The nanobody in this design series covered a mostly helical patch of the 5'-nucleotidase SurE from unclassified Elusimicrobiota. Two helical stretches of the target offered small hydrophobic side chains and a tyrosine, mixed with several lysines and an arginine. All structures and binding outcomes here were computed predictions, and none was measured.

Target sequence: MSRILISNDDGIYGIGLNTLIKAIRPLGEVIVVVPDSERSAASHSITLHKPFRVQRMPIELGVKDLIYVYVANGTPSDCVKFGIHQVLKDKKVDLVIGGINNGPNLGEDTIYSGTVAVARQGAMLGVPAFAISVTKDSKPSFLMAAKIAYKIAKKVLKNKLPARVFLNVNVPPNLNHNSSLKVTSLGRRVYGKAIPSGIDPRGNPYYWLAGDVPKGIPEKGTDIEAIKSHFVSVTPLTLDSTCNSFLPELNSWKF

Starting nanobody: QLQLVETGGGLVKPGGSLRLSCVVSGFTLSYRIMAWVRQAPGKELEWVSDINAFVDDIDYADSVKGRFTISTDNAKNTLYLQMSSLKPEDTAVYYCARVSEGNPDQYDYWGQGTQVTVSS

Predicted complex (target, then binder):
Amino acid sequence: MSRILISNDDGIYGIGLNTLIKAIRPLGEVIVVVPDSERSAASHSITLHKPFRVQRMPIELGVKDLIYVYVANGTPSDCVKFGIHQVLKDKKVDLVIGGINNGPNLGEDTIYSGTVAVARQGAMLGVPAFAISVTKDSKPSFLMAAKIAYKIAKKVLKNKLPARVFLNVNVPPNLNHNSSLKVTSLGRRVYGKAIPSGIDPRGNPYYWLAGDVPKGIPEKGTDIEAIKSHFVSVTPLTLDSTCNSFLPELNSWKF
Amino acid sequence: QLQLVETGGGLVKPGGSLRLSCVVSGFTLSYRIMAWVRQAPGKELEWVSDINAFVDDIDYADSVKGRFTISTDNAKNTLYLQMSSLKPEDTAVYYCARVSEGNPDQYDYWGQGTQVTVSS
């Protein structure tokens, strides 16, 4: 029996959670651990200095169809760790899925993403994993992403992934006719420099660090190009950030 | 309380068509993988087709590809197998089956079966 752990950064009320559970549950026993509130841009943060608390809550997936999920006061990464080490201790976990996120996680955005962190945490704990996001927040987009998640999950359960590798998946709102999926590398994002500001009614300044929506550079072979061309993007990512090609030159430096 | 009830079998001439139905009660059909499996006289069980209606994932055995069509009516909680260009080798008892959750190579519930006979 395959065991599949699902988490997200949107919490129990995230639109993509129910749709993902429905698509994946035919493939195995599904365990769900999610934050108690939205954790957008949580990155790979973890909880070190306070108690992790969890409760079970029902989700109705259809007529007479309930599933219980774990809802916790921690980060997406904490939820994955708890699911693997406590809920499923002494049991093999075959797949970790983060999603479905209601916004893209492209290029360097993957550094900030709690959804991507779910998959990264799974890979860190020795479990095949992927993260999946829609680029447009709409019901049809979530349904399409659920179909893609099912197909990728079947392949990963059958073929496995190399150790310490996970997948980052982005699904555009409309797909091209010929091929719906491309294997990609991470593209580059361009973030705006503006920090909009205002004055509150008491005369105190406040600021918006989020600024403008980031732009992508659609370089050939990248996730950003694939999305702009209306393809599903699948990017294999590793845990190791070592720049191996620079090691020889750095070793030649005199320290 | 879980029931799978097949209907629509019968005698048909080669080249003919039949539509099998499987009415499902006790669970929501579209949240499970459903299959048609057949057994010809003196033969082992043979997988024919399966469907995951929620994600529109459909597969066919090579022996029926292009001739048979699996579908669902989710409002009626009913699975169908439209069979066309029938051949004598399609003669079998056809079963509606539910794929086991977590083990896609096993079935946890079966219907009673419906006989399809293709003969001159």

Residues are numbered sequentially along each chain, without an antibody numbering scheme. Each candidate was made from, and compared with, the current lead, which at first was the starting nanobody.

## Candidate 1: position 54

Mutating F to L at position 54, in the binder's CDR2 loop, lowered predicted affinity. The phenylalanine had rested against target T19, K22 and A23, while the leucine variant could not be placed reliably. A smaller, branched side chain may cover this stretch of helix less well than a flat ring.

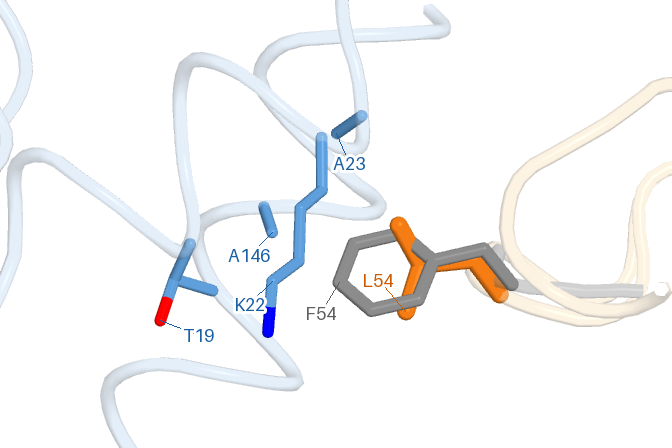
F to L at position 54 beside target T19, K22, A23 and A146, with the old side chain gray, the new one orange and target residues blue. Dashes in these pictures mark polar contacts in a single prediction; the text counts only contacts that most of the models share.

## Candidate 2: position 55

Next door, V to L at position 55 underperformed in silico. The valine had spanned both helical stretches, touching target A23, K147 and Y150. With leucine there was no dependable model of the complex, perhaps because a longer side chain crowded that space.

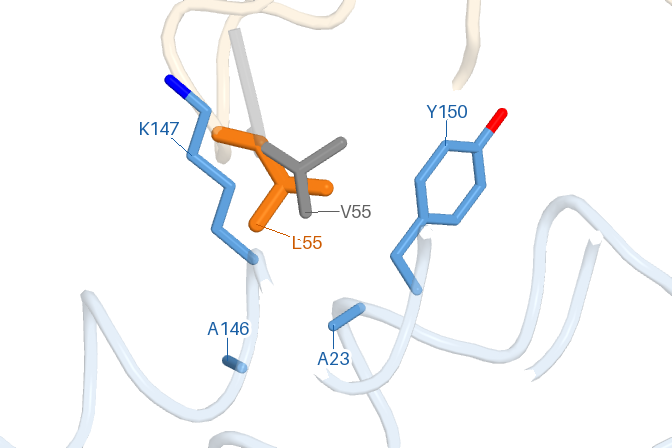
V to L at position 55, with target A23, A146, K147 and Y150.

## Candidate 3: position 55

Predicted affinity fell with V to I at position 55. Isoleucine keeps valine's branching and adds just one carbon, yet the fit against target A23, K147 and Y150 gave way to an uncertain placement. Together with the leucine result, this suggested a tight limit on size.

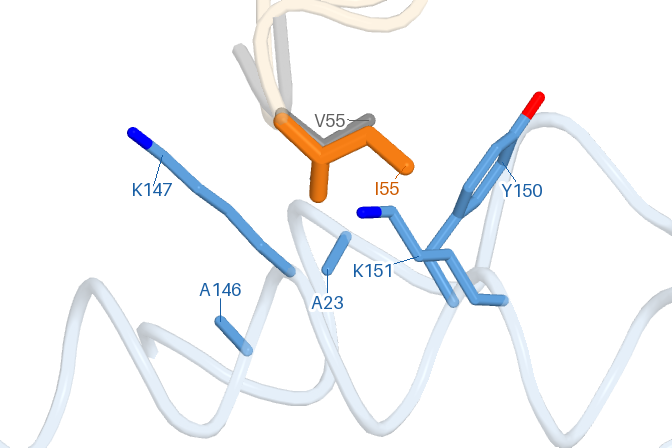
V to I at position 55, laid onto the earlier design's pose, with target A23, A146, K147, Y150 and K151.

## Candidate 4: positions 31 and 104

This candidate paired Y to T at position 31 in CDR1 with P to L at position 104 in CDR3, and it outperformed the starting nanobody in silico. The tyrosine had lain against target K22, L61 and G62 and hydrogen-bonded to the L61 backbone, whereas threonine only grazed target R25. Meanwhile, leucine reached target L27, where proline had made no lasting contact.

The new hydrophobic contact may have helped, as might removing a bulky ring, but the two effects could not be separated. Both mutations were carried forward.

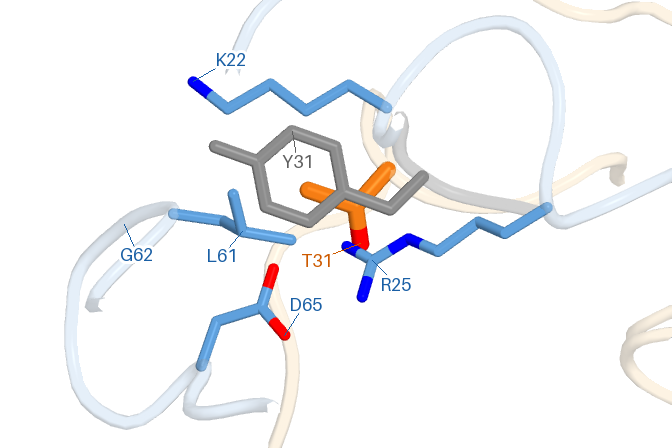
Y to T at position 31, with target K22, R25, L61, G62 and D65.

## Candidate 5: positions 31 and 102

Combining T to Y at position 31 with G to Y at position 102 sent predicted affinity sharply down. In the current lead, the threonine lightly touched target R25, and the CDR3 glycine skimmed target M1, S2 and P26 through G28. The variant had no trustworthy placement. Either added ring might have been hard to accommodate, so neither could be blamed alone.

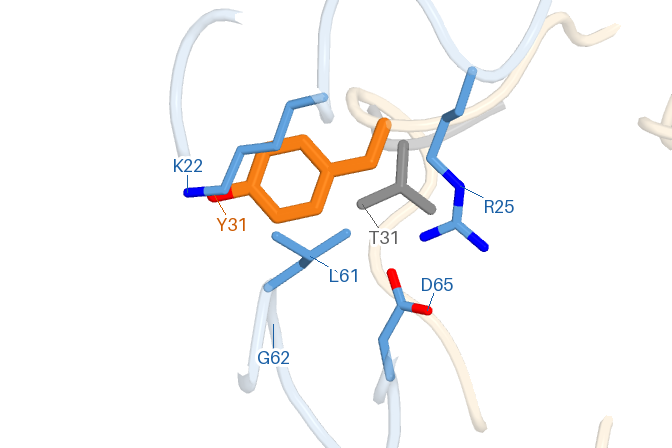
T to Y at position 31, with target K22, R25, L61, G62 and D65.

## Candidate 6: position 102

On its own, G to K at position 102 underperformed the current lead by a wide margin in silico. Glycine had sat loosely beside the target's N-terminus, and the lysine variant's position was unresolved. A positive charge may be unwelcome at that particular spot, though there were no reliable contacts to confirm it.

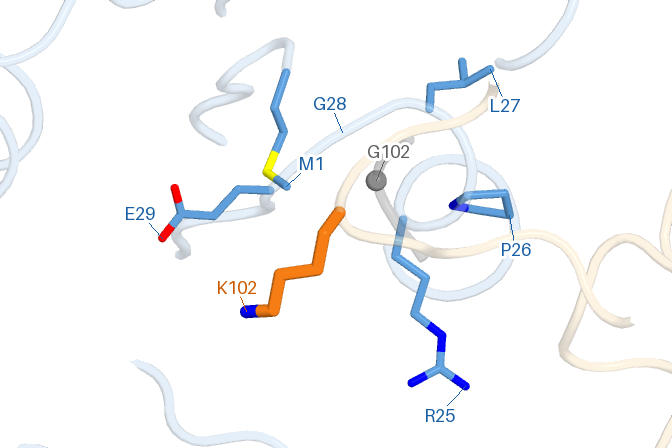
G to K at position 102, laid onto the earlier design's pose, with target M1 and R25 through E29.

## Candidate 7: positions 57 and 59

Two CDR2 mutations, D to N at position 57 and D to M at position 59, together caused a large fall in predicted affinity. Binder D57 had leaned on target Y150 and formed a salt bridge with target K154, which binder D59 also brushed. No convincing complex emerged for the variant. Removing two negative charges beside a lysine-rich helix was a plausible cause, with each mutation's share unknown.

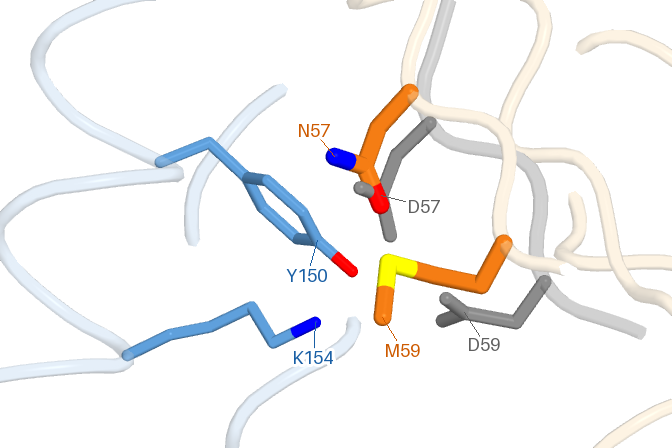
D to N at position 57 and D to M at position 59, with target Y150 and K154.

## Candidate 8: position 57

Predicted affinity dropped with D to W at position 57. Tryptophan could in principle stack against target Y150, but it cannot replace aspartate's salt bridge to target K154. The variant's binding geometry was uncertain, and the result was consistent with this site preferring a small acidic side chain.

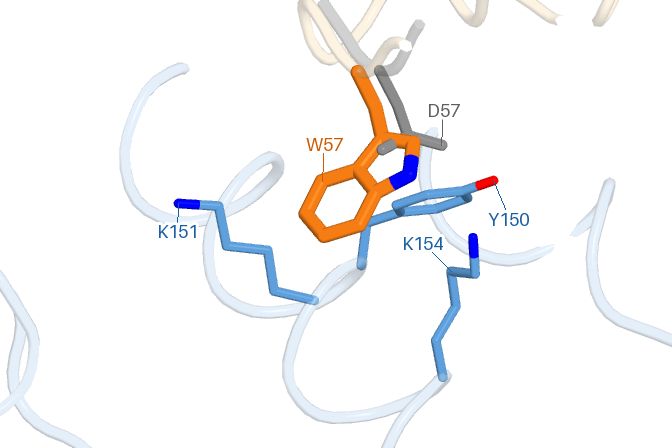
D to W at position 57, with target Y150, K151 and K154.

## Candidate 9: position 104

The mutation L to Y at position 104 underperformed in silico. Leucine had made a simple hydrophobic contact with target L27, and the tyrosine variant could not be positioned with any certainty. Its larger, stiffer ring and polar tip may have suited that surface less well.

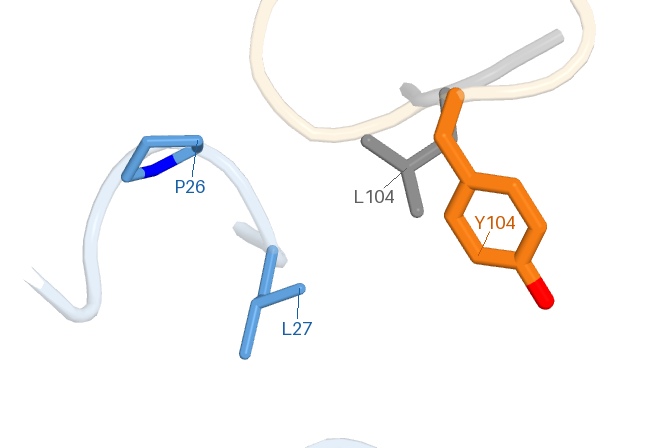
L to Y at position 104, with target P26 and L27.

## Candidate 10: position 102

With G to N at position 102, predicted affinity was essentially unchanged. In place of glycine's glancing contacts, asparagine settled against target M1 and made a backbone-to-backbone hydrogen bond with it. Elsewhere, binder V55 gained contact with target A146, and binder D57 with target K151. The added contacts did not explain the flat result, and the current lead kept its glycine.

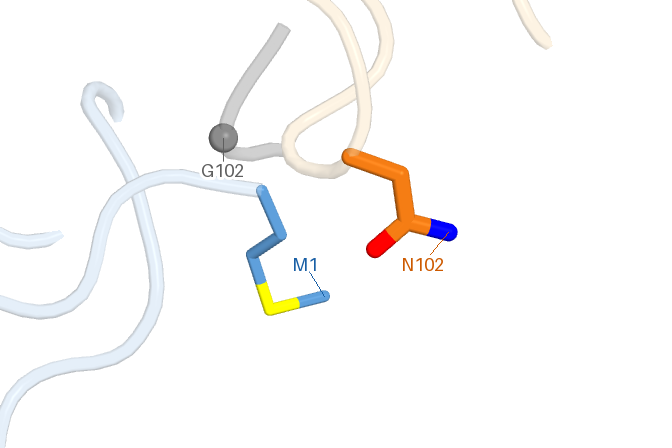
G to N at position 102 beside target M1, with the old binder laid onto the new pose.

## Candidate 11: position 102

With G to M at position 102, predicted affinity rose. Methionine lay against target M1 and formed the same backbone hydrogen bond as asparagine. Binder T31 also closed onto target R25, and binder V55 reached target A146.

Since asparagine made that bond without benefit, the difference probably lay in the side chain. Methionine is long and flexible like lysine but uncharged and hydrophobic, a reasonable partner for another methionine. This candidate became the current lead.

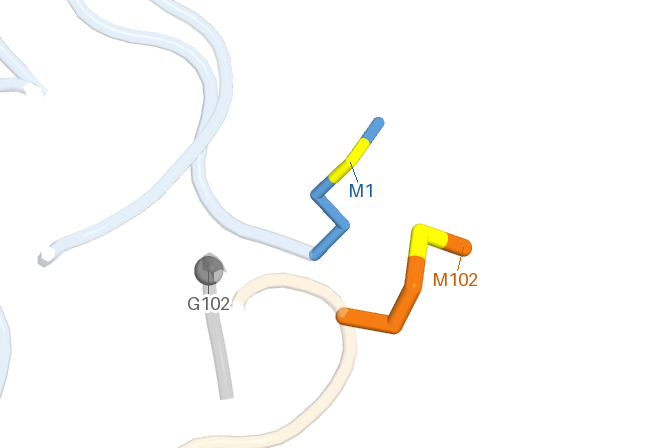
G to M at position 102 beside target M1, with the old binder laid onto the new pose.

## Candidate 12: position 33

In CDR1, I to H at position 33 cut predicted affinity steeply. Isoleucine had nestled against the rings of target P26 and Y150, whereas the histidine variant lacked a well-defined binding position. A polar ring was probably a poor substitute in this hydrophobic contact.

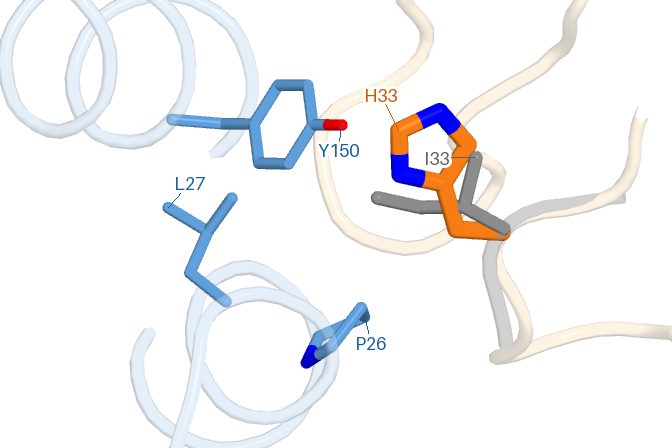
I to H at position 33, laid onto the earlier design's pose, with target P26, L27 and Y150.

## Candidate 13: position 101

In CDR3, E to R at position 101 far outperformed the current lead in silico. Glutamate had formed a salt bridge with target R25 in the starting design, but by this stage it made only faint contact with target M1, R25, P26 and G28. Arginine packed against target P26 and G28.

It formed no salt bridge, so the gain may have come more from its long side chain lying along the surface than from its charge. The mutation was kept.

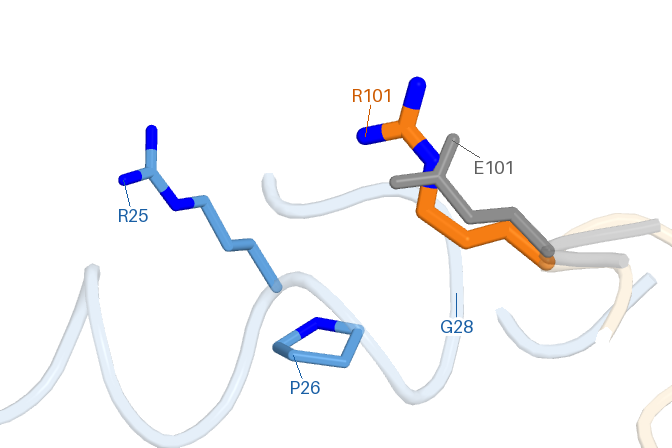
E to R at position 101, with target R25, P26 and G28.

## Candidate 14: position 54

Applied to the current lead, F to L at position 54 produced a large drop in predicted affinity. Phenylalanine had covered target T19, K22 and A23, and leucine retained only K22. Other contacts went too: binder T31 with target R25, binder V55 with target A146, and the hydrogen bond from binder N52 to the target's A23 backbone. The ring thus appeared to help seat the surrounding interface, and it stayed.

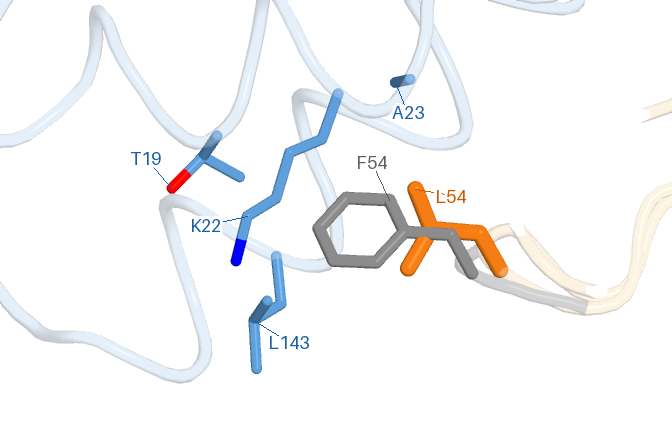
F to L at position 54, with target T19, K22, A23 and L143.

## What the predictions favored

The best design overall was candidate 13, with predicted affinity far above that of the start and a confidently modelled interface. It carried Y to T at position 31, E to R at position 101, G to M at position 102 and P to L at position 104.

Final nanobody: QLQLVETGGGLVKPGGSLRLSCVVSGFTLSTRIMAWVRQAPGKELEWVSDINAFVDDIDYADSVKGRFTISTDNAKNTLYLQMSSLKPEDTAVYYCARVSRMNLDQYDYWGQGTQVTVSS

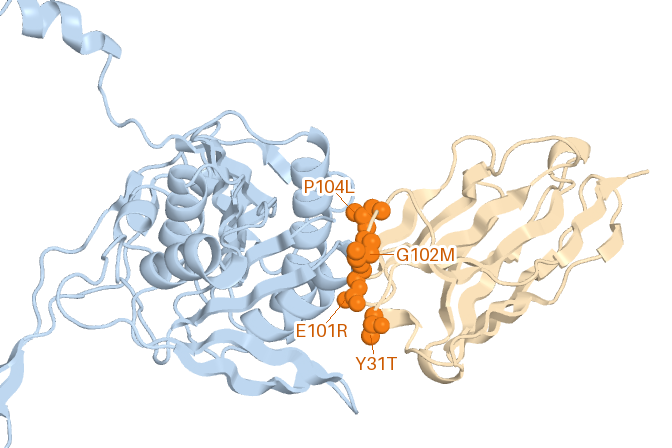
The final complex, with the target pale blue, the binder pale orange and side chains that differ from the start as orange spheres.

Against the target's helices, the predictions favored closely fitted hydrophobic side chains on the binder: aromatic F54 over target T19, K22 and A23, small V55 between the helical stretches, and aliphatic I33 against target P26 and Y150. Beside these they favored acidic residues, with binder D57 forming salt bridges to target K151 and K154. Binder D59 also paired with target K154, although it was never changed alone.

In CDR3, the preferred side chains offered nonpolar packing surface: long R101 along target P26 and G28, uncharged M102 against target M1, and L104 against target L27. Binder T31 rested on target R25, but its own contribution was never isolated.

The predictions argued against trading the ring at binder position 54 for leucine, enlarging 55 or stripping the negative charge from 57 and 59. They also disfavored histidine at 33, lysine at 102 and tyrosine at 104.